A minibinder on a LytTR-type domain

The target is an HTH LytTR-type domain-containing protein, and the sequence used here may represent a single domain of it. Its binding site lies mostly on strands and adjoining loops, where hydrophobic side chains sit among polar and acidic ones.

Target sequence: MKFKLLINPKKDEFVQAQVHQENNFTQELKNFVLTNGNSNQLLVYDDKDAITLSLDEIALITIIDDKTYAICNDQKQYRIKKRIYQLAEELPKHFWRINKSSIVNRYQISRFEETQTAGVNIIMKNGLTDYVSRRCFAKIRKELS

Starting minibinder, 86 residues: QEKAILLKYLMKRAIQNAPNPEIFQQAMRVYRELKAQDRALAERILRRFRRELQKSLKPRPGETEEQYRERVRFVRQYIREAGAAL

The binder's first helix lies across target L60, T62, I64, I71 and L128, a patch bordered by the target's acidic D65 and D130. Every structure and binding effect described here is inferred by computation, and none is measured. Each variant is made from, and compared with, the best design so far, called the template.

The first variant changes L to H at position 6 and Q to Y at position 16. Both sit in helix 1, where L6 rests against target L128 and Q16 against target Y131. The variant is predicted to bind worse, and the template stays. Binder Y16 still meets target Y131, but H6 leaves target L128 and only grazes target Q75 and Q77. Lost hydrophobic contact is a plausible cause, although the edits are not separated and nearby hydrogen bonds also rearrange.

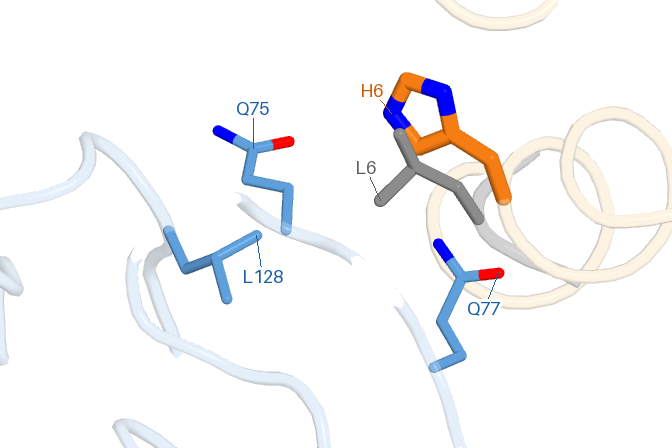
L to H at position 6, with the old side chain gray, the new one orange, and target Q75, Q77 and L128 blue. Here and below, any dashes link polar atoms that lie close in one sampled model; the text follows the consensus of the predictions, so the two can differ.

Next come N to D at position 17, a loop residue that brushes target T115 and N121, and L to E at position 41, in helix 3 with no steady target contact. This variant is predicted to bind better and becomes the template. Binder D17 hydrogen-bonds to target N121, while binder R13 moves its hydrogen bonds from target T62 and S102 to target T129. Carboxylates are good acceptors and binder E41 stays off the interface, so D17 is the likelier contributor, though it is not tested alone.

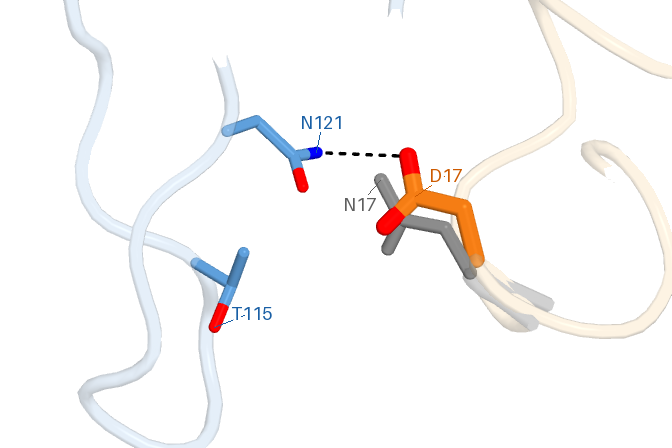
N to D at position 17, with target T115 and N121.

In helix 1, L to I at position 10 replaces a leucine that scarcely reaches target L128. The result is predicted to bind far more tightly, and the edit is kept. Binder I10 settles against target L128, and the backbone of binder L6 gains a hydrogen bond to target Q77. Isoleucine branches closer to the backbone, which probably puts the same hydrophobic bulk where the target can meet it.

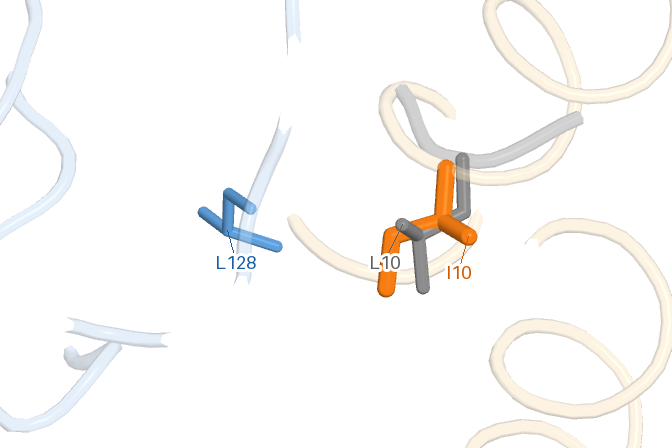
L to I at position 10, with target L128.

Y to V at position 9 is paired with I to M at position 10. Binder Y9 lies against target L60, T62, I64, I71 and L128 and hydrogen-bonds to target D130 and the T129 backbone, while binder I10 touches target L128. The pair is far less likely to bind, by the model, and is dropped. No reliable pose emerges, perhaps because valine is too small to stand in for the aromatic ring.

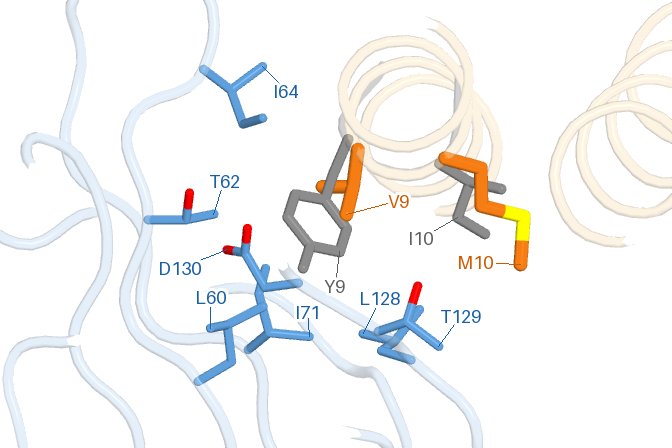
Y to V at position 9 and I to M at position 10, with target L60, T62, I64, I71 and L128.

Q to Y at position 67 alters a helix 4 residue that skims target T117. Predicted binding is about the same, so the template is unchanged. The tyrosine does rest on T117, but this peripheral contact seems to add little.

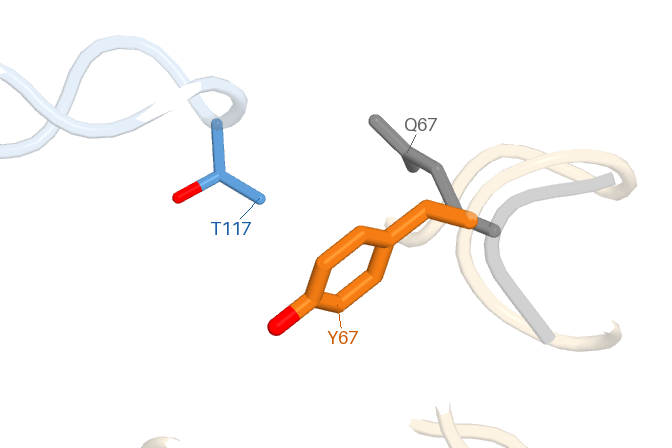
Q to Y at position 67, with target T117.

Another variant combines K to N at position 3, E to Q at position 33 and E to L at position 41. Binder K3, in the opening loop, grazes target Q77, while the other two, in helices 2 and 3, have no lasting target contact. This is a better predicted binder, and all three edits carry forward. Binder N3 hydrogen-bonds to target Q77, as one amide readily does to another. Because the other edited residues remain out of contact, that bond is the simplest explanation, though an unproven one.

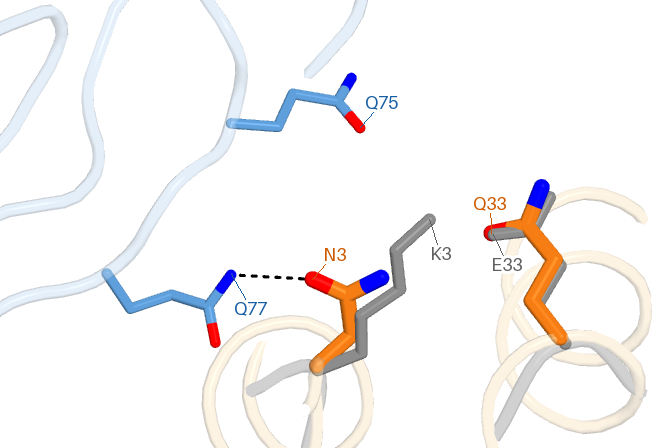
K to N at position 3 and E to Q at position 33, with target Q75 and Q77.

I to N at position 5 comes with D to Y at position 17. Binder I5, in helix 1, nestles against target I64, Y69 and Q77, and binder D17 bonds to target N121. The variant is predicted to bind far more weakly and is set aside. The pose shifts, N5 retains only target I64, and Y17 trades its hydrogen bond for contact with target Y131. Each edit appears to remove chemistry suited to its surroundings.

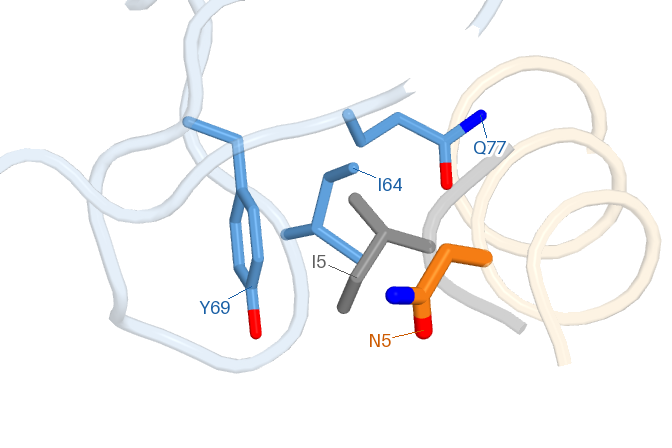
I to N at position 5, with target I64, Y69 and Q77.

Three edits follow together: E to D at position 2, N to H at position 3 and R to K at position 13. Binder E2 brushes target Q77, binder N3 bonds to it, and R13 in helix 1 lies along target T129 and D130, hydrogen-bonding to the threonine's side chain and backbone. The combination is predicted to bind far worse and is not kept. The binder's D2 backbone bonds to target Q77, but H3 disengages. Binder K13 leaves target T129 for target S101, S102 and Y131 and a salt bridge with D130, contacts that apparently fail to repay the losses.

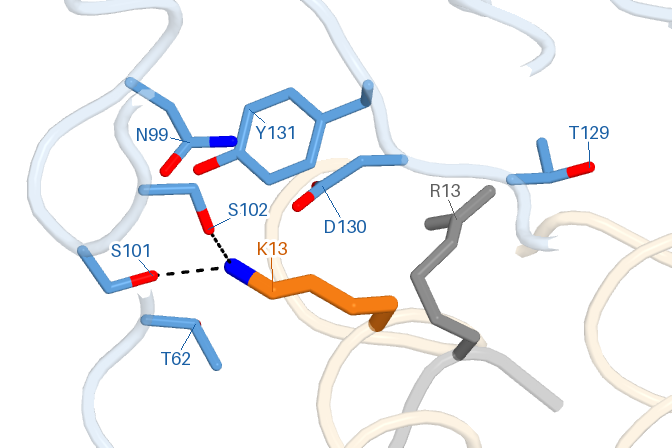
R to K at position 13, with target S101, S102, T129, D130 and Y131.

R to K at position 13 is then made alone, replacing the arginine bonded to target T129. It gives a poorer predicted binder, so arginine stays. The lysine forms a salt bridge with target D130 but loses the bonds to T129. Positive charge alone seems insufficient here, probably because arginine's broad guanidinium group can donate hydrogen bonds in an arrangement that lysine cannot match.

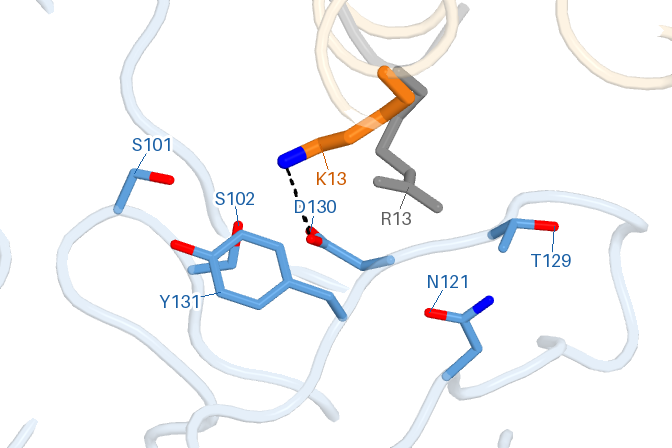
R to K at position 13, with target N121, T129, D130 and Y131.

K to H at position 8 and R to M at position 48 change residues in helices 1 and 3 that both form salt bridges with target D65. Binder K8 also leans on target I64. By the model, this variant is far less likely to bind, and the template stands. It has no dependable pose, plausibly because methionine and a mostly neutral histidine leave target D65 without a countercharge.

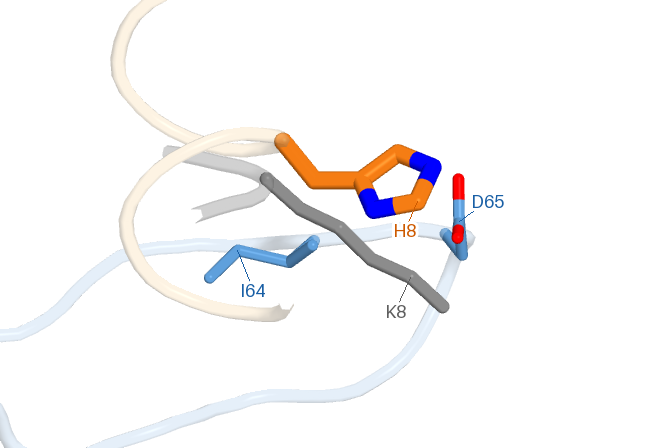
K to H at position 8, with target I64 and D65.

The next variant makes Y to R at position 9, R to H at position 13 and R to Y at position 48. The old residues engage the target's hydrophobic patch, T129 and D65, respectively. It is a far poorer predicted binder and is discarded. The model cannot place it with confidence, and with several interactions disturbed at once, no single edit can be blamed.

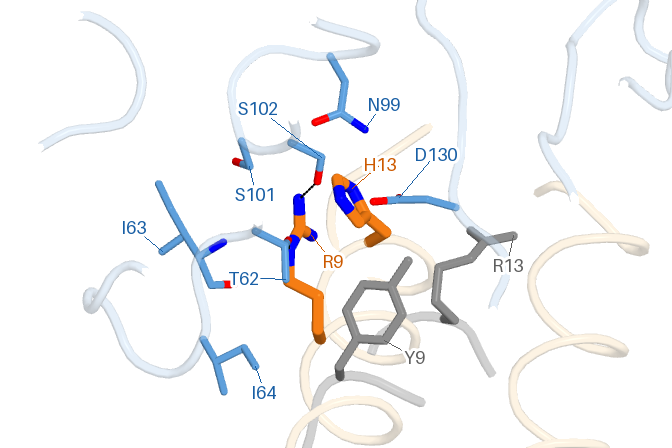
Y to R at position 9 and R to H at position 13, with target T62, I64, S101 and D130.

A to D at position 4 joins Y to S at position 9 and D to V at position 17. Binder A4, in helix 1, just reaches target Q77, Y9 covers the hydrophobic patch, and D17 bonds to target N121. The variant is predicted to bind far worse, and none of its edits is retained. Its placement is uncertain, but serine would cover little of the patch, and a valine side chain cannot hydrogen-bond.

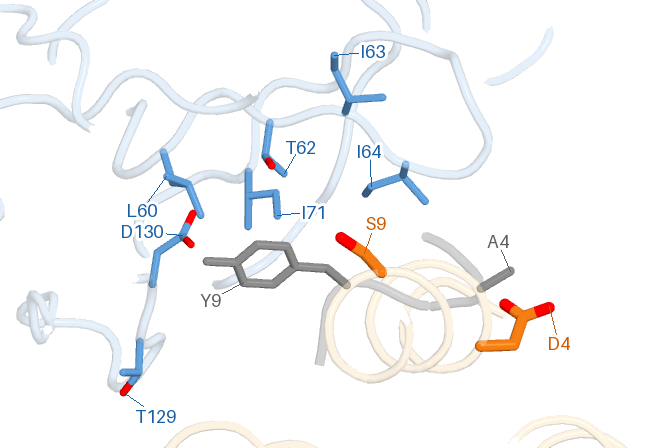
Y to S at position 9 and A to D at position 4, with target L60, T62, I64 and I71.

I to V at position 23 trims a helix 2 residue that lightly touches target T129. The design is predicted to bind more weakly, so isoleucine remains. Valine makes similarly faint contact, yet binder R13 exchanges its bonds to target T129 for a salt bridge with target D130. The effect may be indirect, with isoleucine helping to position the arginine.

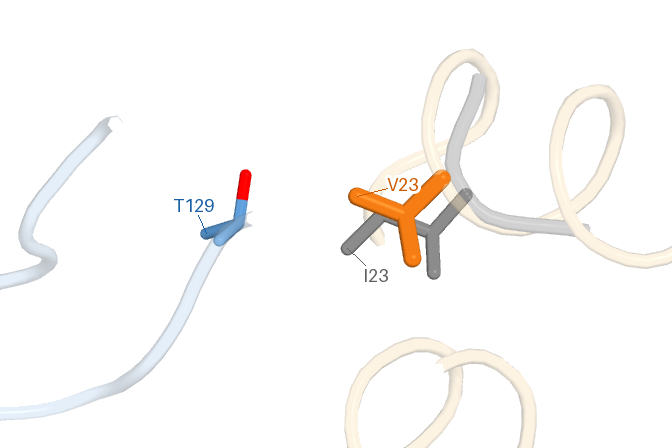
I to V at position 23, with target T129.

Y to N at position 9 changes only the tyrosine spanning the hydrophobic patch. This variant is far less likely to bind, by the model, and is rejected. No trustworthy pose is found. Here the loss belongs to position 9 alone, suggesting that a small polar side chain cannot replace the ring's broad packing surface.

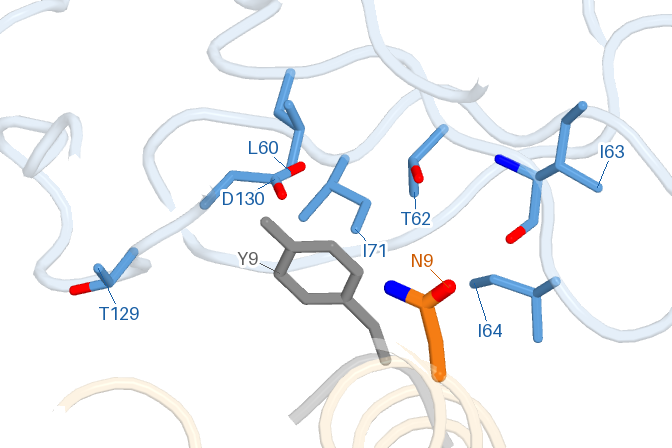
Y to N at position 9, with target L60, T62, I64, I71, T129 and D130.

L to V at position 6, P to I at position 19 and I to V at position 23 are tried together. Binder L6 contacts target Q75, Q77 and L128, the binder's loop residue P19 has no steady partner, and its I23 skims target T129. The variant is predicted to bind worse, leaving the template in place. Binder V6 lies against target I71 and Q75 but loses L128, while binder I19 reaches target Q116. Losing L128 may matter, although the edit at position 23 is already unfavorable alone.

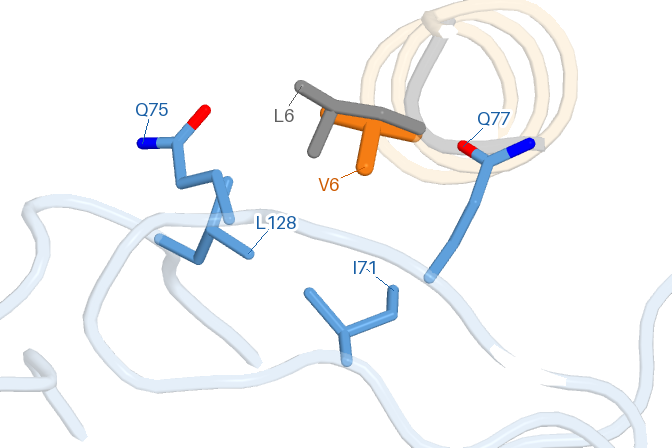
L to V at position 6, with target I71, Q75, Q77 and L128.

Y to K at position 9 is combined with K to R at position 12 and R to A at position 48. Binder Y9 occupies the patch, K12 in helix 1 grazes target I63 and S101, and R48 pairs with target D65. The result is a far poorer predicted binder and is not adopted. No convincing pose forms. A charge on the hydrophobic patch and a missing salt bridge could both contribute.

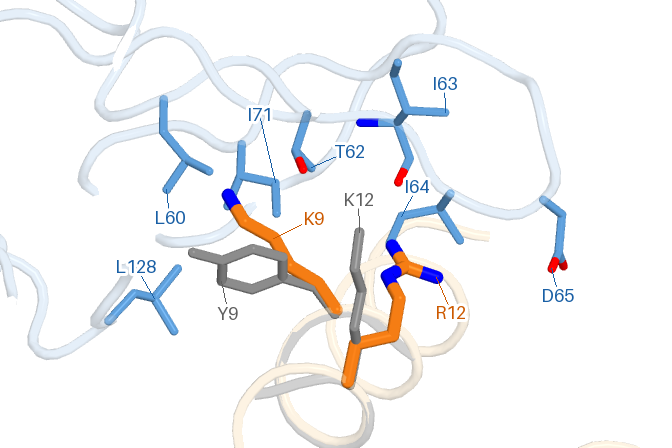
Y to K at position 9 and K to R at position 12, laid onto the template's pose, with target L60, T62, I63, I64, I71 and L128.

K to D at position 8 and D to L at position 17 replace the binder's partners for target D65 and N121. This design is predicted to bind far more weakly, and the template holds. Binder D8 still touches target I64 but brings a negative charge close to target D65, while L17 gives up the hydrogen bond and rests on target Y131. Repulsion and the lost bond probably share the cost.

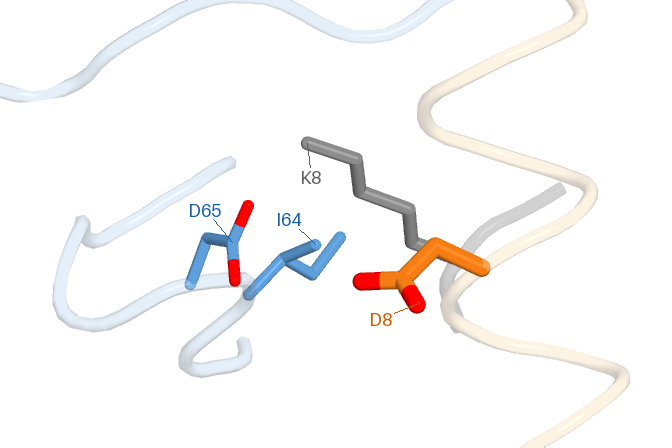
K to D at position 8, with target I64 and D65.

R to E at position 13 reverses the charge of the residue lying along target T129 and D130. The variant is predicted to bind far worse and is dropped. Glutamate finds hydrogen bonds to target N99 and S101, but it loses T129 and sits near D130, where like charges presumably repel. Binder I5 and L6 lose contacts as well.

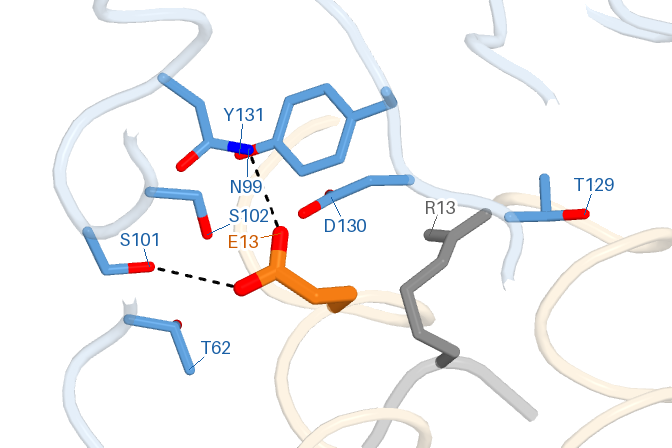
R to E at position 13, with target N99, S101, T129 and D130.

Q to V at position 16 replaces the glutamine resting on target Y131. The edit yields a poorer predicted binder, so glutamine stays. Valine makes no lasting target contact. Since both glutamine and tyrosine reach Y131 from this position, valine is probably too short.

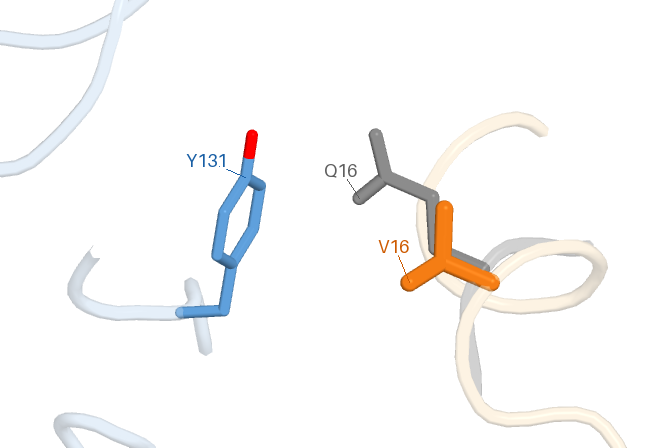
Q to V at position 16, with target Y131.

The best design overall is the template set by the sixth variant, which has a confidently modelled interface and is predicted to bind far better than the start. It carries K to N at position 3, L to I at position 10, N to D at position 17 and E to Q at position 33, with position 41 back to leucine.

Final sequence: QENAILLKYIMKRAIQDAPNPEIFQQAMRVYRQLKAQDRALAERILRRFRRELQKSLKPRPGETEEQYRERVRFVRQYIREAGAAL

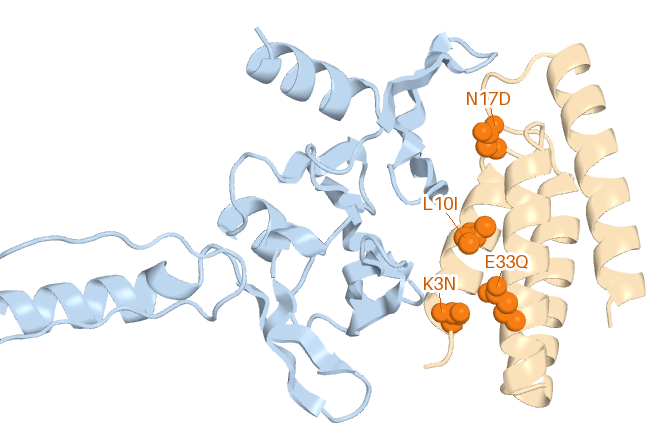
The final complex, with the target pale blue, the binder pale orange and the side chains that differ from the start as orange spheres.

The predictions favor a binder whose first helix covers the target's hydrophobic patch with tyrosine at position 9, supported by I5, L6 and I10. Every variant lacking that tyrosine loses its reliable pose, although no other aromatic residue is tried. Shape matters as well as hydrophobicity, since isoleucine at position 10 is modelled as far better than leucine against target L128.

Around this core, the predictions favor matched polar partners. Binder position 13 prefers arginine, bonded to target T129, and a salt bridge to target D130 does not appear to substitute. Binder position 16 prefers a side chain long enough to reach target Y131, and position 23 prefers isoleucine to valine. Evidence from combined edits also supports positive charges at binder positions 8 and 48 facing target D65, asparagine at position 3 for target Q77, and aspartate at position 17 for target N121. The changes to avoid, by the model, are small or charged residues at position 9, polar replacements in the surrounding hydrophobic face, and acidic side chains beside target D65 or D130.